# An antibody Fv against a bacterial GIY-YIG domain-containing protein

The target, a GIY-YIG domain-containing protein (residues written without a prefix): MKRRSDRNYVLYSVTCSDTGDFYIGLTVATGRAFLRSVKVRWQKHVSRAYRENKAWAFCDFLRNNADADFRYEVIEVIRGRKNAYQRERELIAEFEPTLNTF

The starting Fv (heavy chain H: and light chain L:, each numbered sequentially): VH: DVQLQESGPGLVKPSQSLSLTCSVTGYSITKRYPWNWIRQFPGNKLEWMGYIRHFDFTGYNPSLKNRVSITRDTSKNQFFLKLNSVTAEDTARYYCTRLNKEDGYWGQGTLVTVSA VL: DIVMTQSQKFMSTSVGDRVSITCKASQNINNYLAWYQQKPGQSPKLLIYSASNRYTGVPDRFTGSGSGTDFTLTINNMKSEDLADYFCQQQRKAPLTFGAGTKLELK

Folding the sequences together gives this model.
């Protein structure tokens, strides 16, 4: 069993098609079904935001866009947890996603 | 401060393609916001044509029926409009914009006339 | 498409008046409504975002109100520099759509 630090990670984006608001995140890859892993991770992120009440503006965004089409995209796949987190920070700094700052 | 400037030919013949450039200063077009093309017809009607956003994804007004394409060159901090198969009804002032729910930057606009 | 209707194309007004410009959306747009001012020979300038928030540098005589489908831009103590075209725009759903505009004119 590989440790989490040795696994492949998926760097992804989720975009609200109507507004252009987007999020960049990462999740562990499970086999080759990368988009399914992204959708599952996004669902968990959304549920946590509501449960933990830490993203008031993000929750308001989700409520105001409940019927929106979200586009899920794989940016890249990287081996190793440390490398993946560093790449996530680089991508967030480069693109300044609108939903990561809620 | 963010500035947008449109450029391109002001006269285009019917059935040809209209091509415009938006040059952006003061902000990287790779960051955060979608970059839009909007046109204003004689009589002042405004029409959103489409956008380009992160990773070169685009969204277009269905009224333009695949005639429109928006691209960018991030190394020059520019994005582009191409409108195919133009007619006199495409005569308008064309604006490039950065619009989001909390701000709106517009270029000066460039007049494009479609005439034989 | 969401149709934005500004029922008055022209409004006659005087300096010092209170002016209200209306905008109606064909379906619920929550508060995703912007108001723009456009003077002759200029590009549109943002006045109000999210239905009721004044953009930076906009005088507080400009007030946006409403939500859902019915929206109003109010100018208190109208000044000569406020003579312009005013457009509403919805940002709830692509394609982004604009009202036809309301032109303020002096009596």

All structures and binding effects here are model predictions, and experiments might show otherwise.

## Heavy-chain loops near Phe95 and Glu96

The first mutant, H:Tyr27→Asn, was far less likely to bind than the starting design, by the model. This CDR-H1 tyrosine had only grazed Glu96, yet without it the Fv could not be placed reliably on the target. So slight a contact does not explain the loss; the ring may have supported the loop's shape.

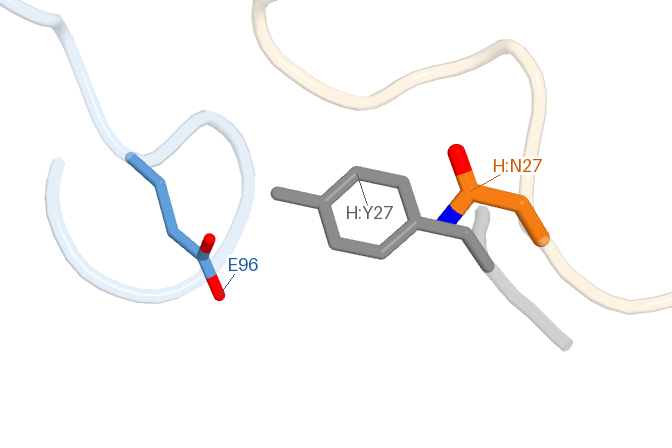
H:Tyr27→Asn near Glu96, with the old side chain in gray, the new one in orange and the target in blue. These views use one predicted model apiece and draw its polar contacts as dashes; the text follows the consensus of the predictions, so the two can differ.

Combining H:Arg32→Trp, H:Tyr51→Gly and H:Phe55→Lys also made predicted binding far less likely. H:Arg32 had hydrogen-bonded to the backbone of Phe95 and Glu96, H:Tyr51 to that of Ser17, and H:Phe55 had rested against Ile75 and Phe95. No dependable complex emerged. A charge on that nonpolar patch was plausibly costly, but any of the mutations could have contributed.

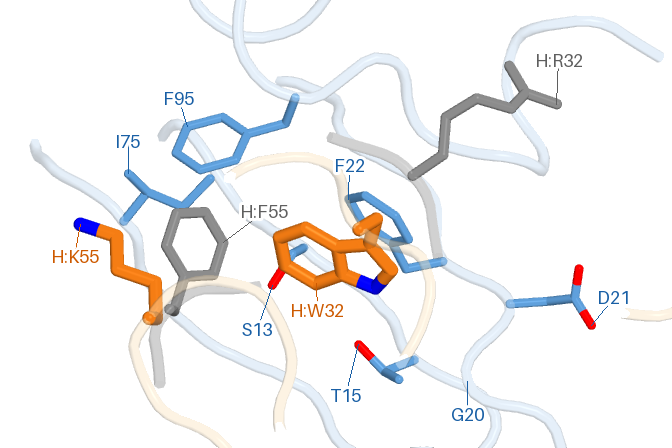
H:Arg32→Trp and H:Phe55→Lys, overlaid on the earlier design's pose, near Gly20, Phe22, Ile75 and Phe95.

With H:Arg32→Asn alone, the model judged binding less likely and left the pose uncertain. Besides its hydrogen bonds, the arginine had lain along Glu96 and Thr98. Asparagine could still offer a backbone, so the side chain's reach or charge probably mattered.

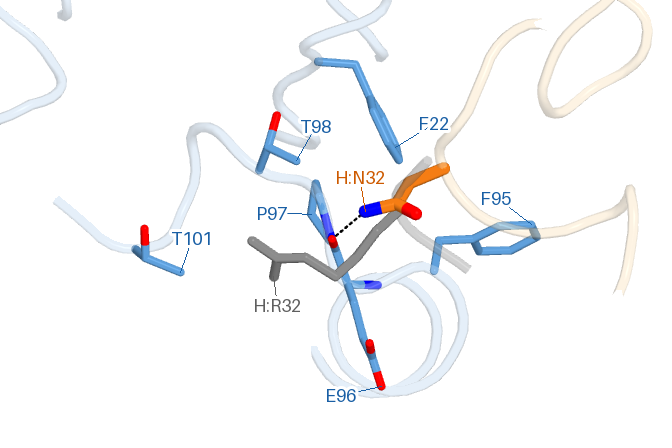
H:Arg32→Asn beside Phe95, Glu96, Pro97 and Thr98.

The CDR-H2 pair H:His54→Met and H:Phe55→Tyr was much less likely to bind, by the model, and had no trustworthy pose. The histidine had hydrogen-bonded to Thr15 and touched Phe22. A flexible methionine, or a hydroxyl pushed toward Ile75 and Phe95, may have fitted poorly; the two were not separated.

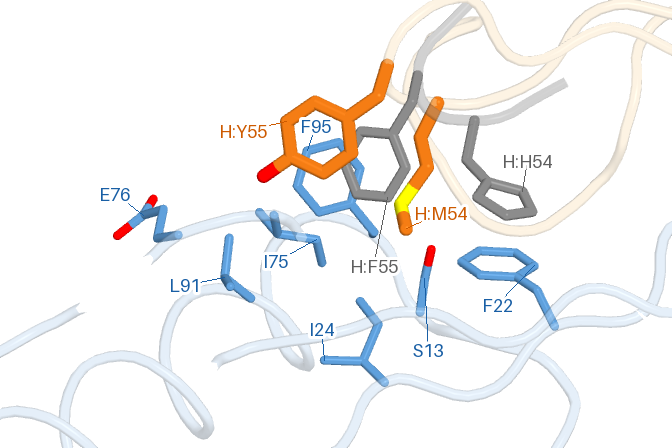
H:His54→Met and H:Phe55→Tyr near Phe22, Ile24, Ile75 and Phe95.

## The light chain at Asn64 and Asp18

L:Asn30→Gln with L:Ala94→His sharply lowered the modelled likelihood of binding. L:Asn30 in CDR-L1 had hydrogen-bonded to Asn64, and the backbone of L:Ala94 in CDR-L3 to Asp18. The mutant found no convincing placement. Both side chains grew, and histidine might have crowded the Asp18 loop.

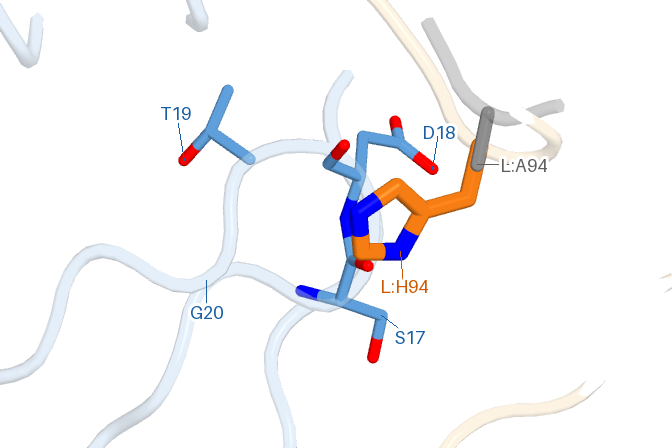
L:Ala94→His beside Ser17, Asp18, Thr19 and Gly20.

A mutant carrying L:Tyr32→Phe and L:Ala94→Gly was predicted to be less likely to bind. Phenylalanine stayed against Asn64 but lacked the hydroxyl to bond with Asn65, while glycine gave up the hydrogen bond to Asp18 and hardly reached it. Bonds from CDR-H1 to the Glu94 and Glu96 backbone also disappeared, suggesting an effect across the interface. The starting design remained the running best.

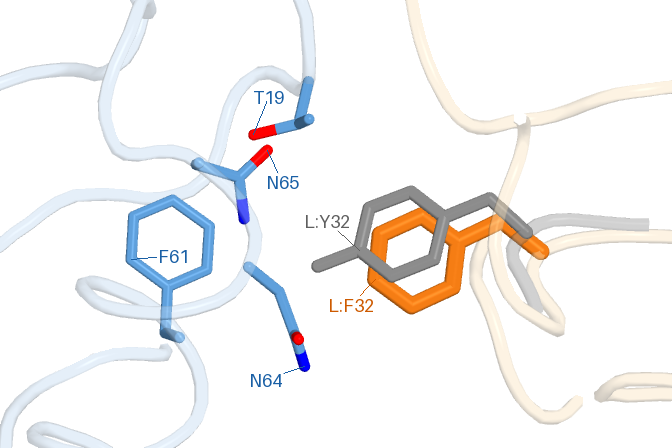
L:Tyr32→Phe near Phe61, Asn64 and Asn65.

## CDR-H2 and its neighbors on the target's strands

H:Phe55→Leu with L:Asn30→Tyr was more likely to bind, by the model, and became the running best. Leucine kept the contacts with Ile75 and Phe95, so this patch did not require a ring. The tyrosine lost the bond to Asn64 and found no lasting partner. Elsewhere, H:Pro34 met Gly20 and H:His54 bonded to Ser13, while H:Lys31 lost its bond to Glu94. The heavy chain may have settled more closely onto the strands, though neither mutation could be credited alone.

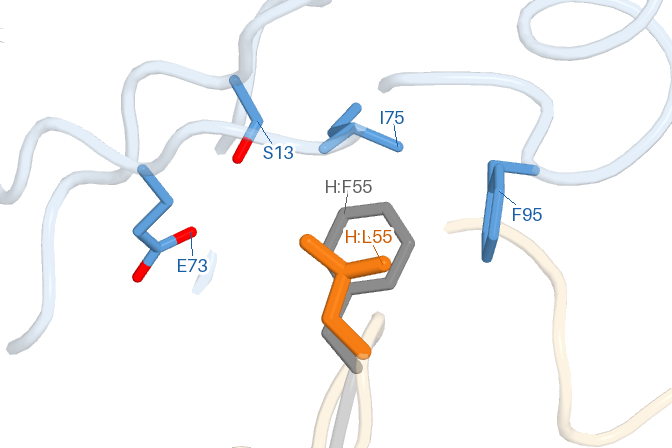
H:Phe55→Leu near Ser13, Glu73, Ile75 and Phe95.

On that background, H:Pro34→Val, H:Arg53→Asn and L:Arg92→Gln together left the Fv far less likely to bind in the model. H:Pro34 had touched Gly20, H:Arg53 had by then formed a hydrogen bond with Thr15 and a salt bridge with Glu73, and L:Arg92 had merely brushed Asp18 and Asn65. The new pose was unreliable. The heavy-chain mutations were the likelier causes, having more contact to lose.

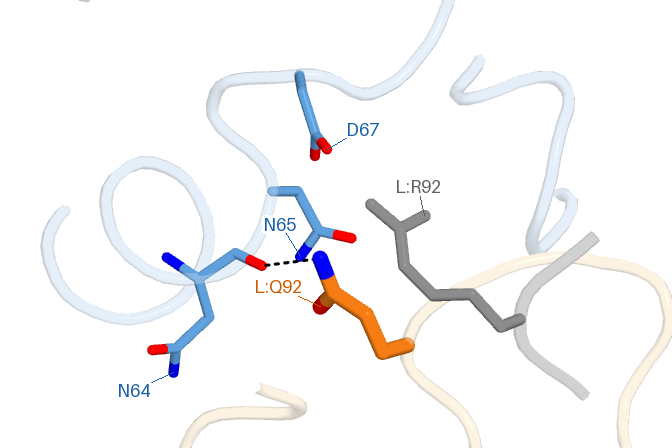
L:Arg92→Gln near Asn64, Asn65 and Asp67.

H:Tyr51→Trp, H:His54→Tyr and H:Phe57→Pro gave a mutant that the model rated less likely to bind. Tryptophan exchanged the Ser17 hydrogen bond for contact with Thr19 and Gly20. Tyrosine spread across Phe22, Ile24, Ile75 and Phe95 without histidine's bonds to Ser13 and Thr15, and proline touched Arg71 instead of Glu73. H:Arg53 lost its hold on Thr15 and Glu73. New polar contacts at Asp18 and Glu96 apparently did not compensate.

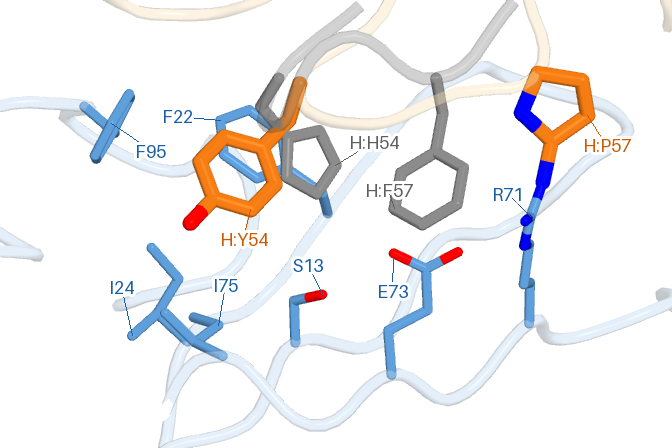
H:His54→Tyr and H:Phe57→Pro near Phe22, Ile24, Arg71, Glu73 and Phe95.

The single mutation H:His54→Pro made predicted binding more likely and was carried into the running best. Proline surrendered the bonds to Ser13 and Thr15 but stayed against Phe22 and Phe95. H:Tyr51 gained contact with Gly20, H:Arg53 shifted its packing from Thr15 to Phe22, and H:Lys31 regained its Glu94 bond. A compact, rigid residue probably suited this aromatic surface and may have steadied the loop, consistent with the poorer mutants containing methionine or tyrosine here.

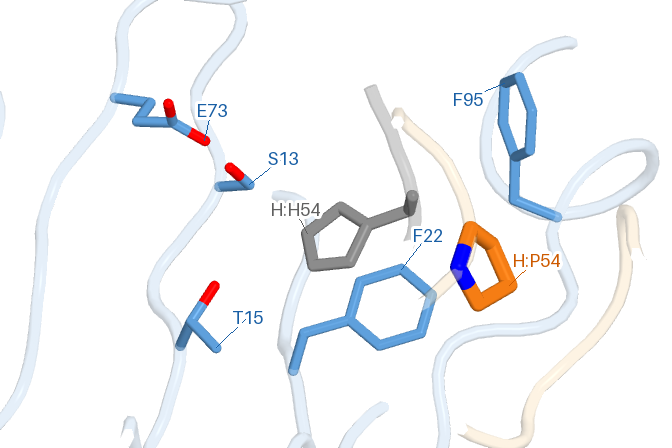
H:His54→Pro near Ser13, Thr15, Phe22 and Phe95.

After H:Pro34→Leu, binding was far less likely, by the model. Leucine still touched Gly20, but H:Tyr51 no longer did, H:Arg53 lost the Glu73 salt bridge, and H:Phe57 left Ser17. Gains elsewhere, including a bridge from H:Lys101 to Asp21, did not offset this. Together with the valine-containing mutant, this suggested that proline's shape helped position the neighboring contacts.

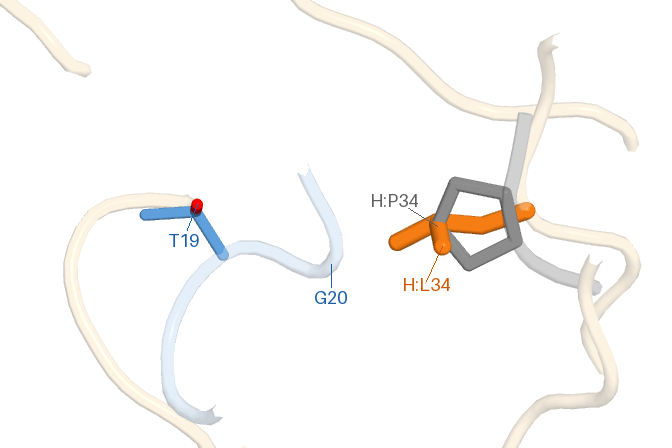
H:Pro34→Leu beside Thr19 and Gly20.

## Around Ser17, Asp21 and Asn65

L:Tyr32→Glu was about as likely to bind as the running best, by the model, and was not kept. The hydrogen bond to Asn65 vanished with no stable contact in its place. That bond therefore seemed dispensable, hinting that the earlier loss with L:Tyr32→Phe owed more to the accompanying L:Ala94→Gly.

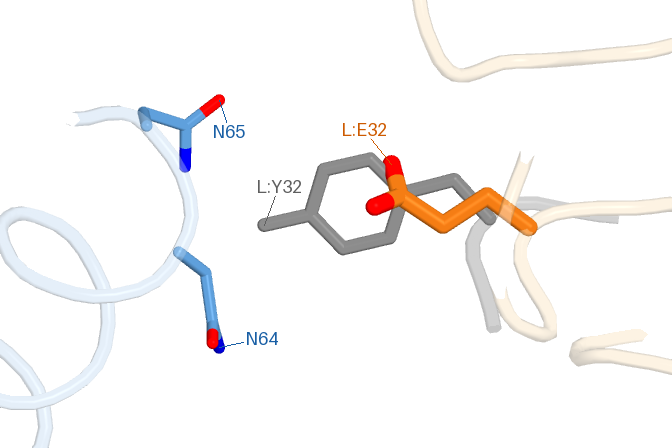
L:Tyr32→Glu near Asn64 and Asn65.

When H:Tyr51→Phe and H:Phe57→Leu were combined with L:Tyr32→Glu, the predicted likelihood of binding fell steeply. The glutamate again had no steady partner and had been neutral alone, which pointed to the heavy chain. Without its hydroxyl, H:Phe51 could not bond to the Ser17 backbone and lay against Thr19 and Gly20. H:Leu57 kept Thr15 and Arg71 but lost Ser17 and Glu73. Both mutations thus let go of Ser17.

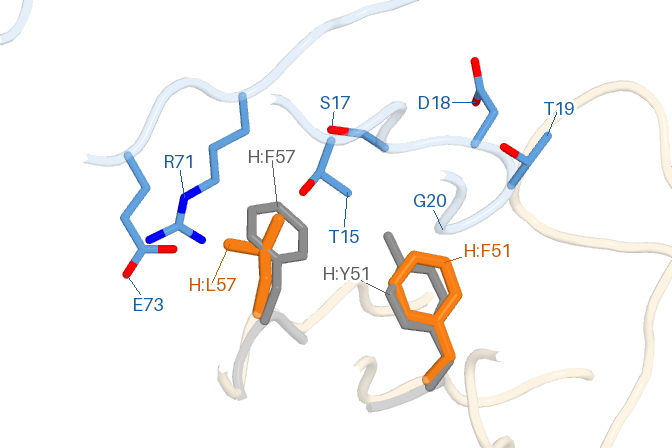
H:Tyr51→Phe and H:Phe57→Leu near Thr15, Ser17, Gly20, Arg71 and Glu73.

H:Gly59→Arg, H:Lys101→Arg and L:Arg92→Gln produced a mutant more likely to bind, by the model, and all three entered the running best. Neither heavy-chain position had held a steady contact. Now H:Arg59 hydrogen-bonded to Ser17 and paired with Asp18, while H:Arg101 in CDR-H3 paired with Asp21 and leaned on Phe61. L:Gln92 kept the bond to the Asn64 backbone but gave up a salt bridge that the arginine had formed with Asp67. H:Arg32 also reached Thr101, H:Tyr51 bonded to Gly20, and L:Tyr30 met Asn64. The broader footprint plausibly explained the gain, although no mutation was isolated.

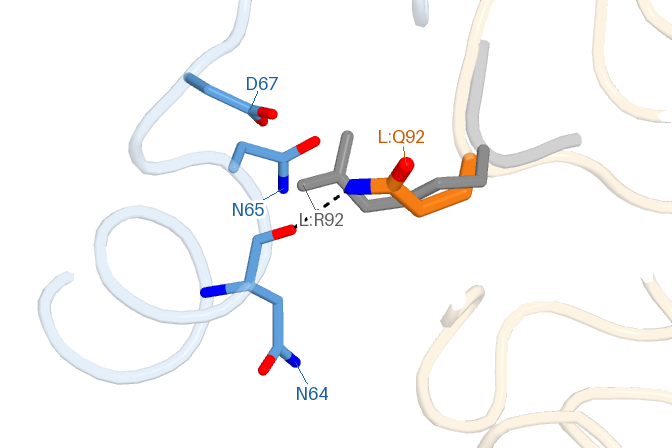
L:Arg92→Gln beside Asn64, Asn65 and Asp67.

The model found H:Phe57→Ser far less likely to bind. The ring had covered Thr15, Ser17, Arg71 and Glu73, whereas serine held none of them. Other contacts rearranged, and the new bonds to Thr101 and Gly20 were lost. As with proline and leucine here, a smaller side chain seemed unable to span the surface.

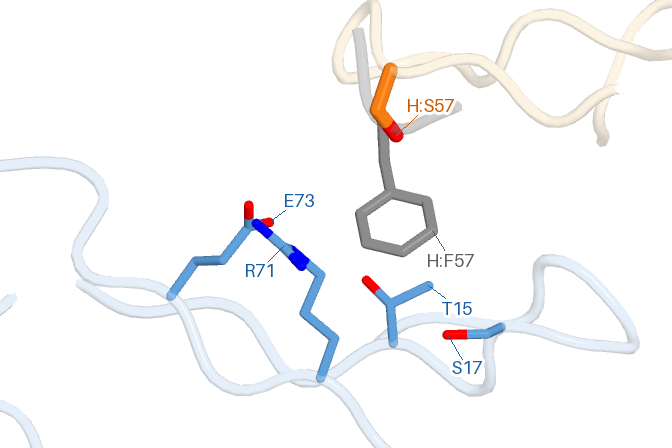
H:Phe57→Ser near Thr15, Ser17, Arg71 and Glu73.

H:Arg59→Tyr left the modelled likelihood of binding about unchanged, and the arginine stayed. Tyrosine rested on Ser17 without the hydrogen bonds or the Asp18 salt bridge, and H:Arg101 traded its bridge with Asp21 for a bond to Asn65. Neither charge pair appeared essential, perhaps because packing and other hydrogen bonds could stand in.

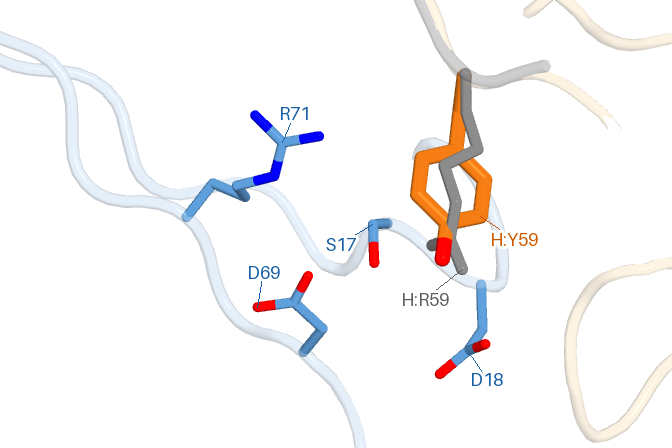
H:Arg59→Tyr near Ser17, Asp18, Asp69 and Arg71.

## The whole interface

The best design carried H:His54→Pro, H:Phe55→Leu, H:Gly59→Arg, H:Lys101→Arg, L:Asn30→Tyr and L:Arg92→Gln. By the model, it was far more likely to bind than the starting Fv, and its interface was predicted with confidence.

Its sequence: VH: DVQLQESGPGLVKPSQSLSLTCSVTGYSITKRYPWNWIRQFPGNKLEWMGYIRPLDFTRYNPSLKNRVSITRDTSKNQFFLKLNSVTAEDTARYYCTRLNREDGYWGQGTLVTVSA VL: DIVMTQSQKFMSTSVGDRVSITCKASQNIYNYLAWYQQKPGQSPKLLIYSASNRYTGVPDRFTGSGSGTDFTLTINNMKSEDLADYFCQQQQKAPLTFGAGTKLELK

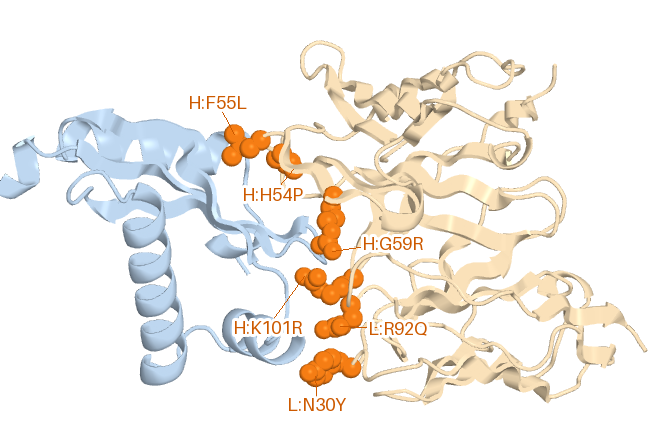
The final complex, with the target in pale blue, the binder in pale orange and side chains that differ from the start as orange spheres.

The predictions favored an interface carried mainly by CDR-H1 and CDR-H2. They preferred compact, nonpolar H:Pro54 and H:Leu55 on the patch formed by Phe22, Ile24, Ile75 and Phe95, and a broad ring at H:57 across Thr15, Ser17, Arg71 and Glu73. They also favored a long basic side chain at H:32 along Glu96 and Thr98 and, on evidence from combined mutations, the H:Tyr51 hydroxyl at Ser17, H:Arg53 at Glu73 and alanine at L:94 beside Asp18. H:Lys31, never varied, held Ala93, Glu94 and Glu96.

Arginines facing Asp18 and Asp21 suited the model, but tyrosine served about equally at H:59, and L:32 tolerated glutamate. The predictions argued against replacing H:Tyr27 or H:Pro34 despite their modest contacts, shortening H:32 or H:57, and, less certainly, putting bulky or polar side chains at H:54 and H:55.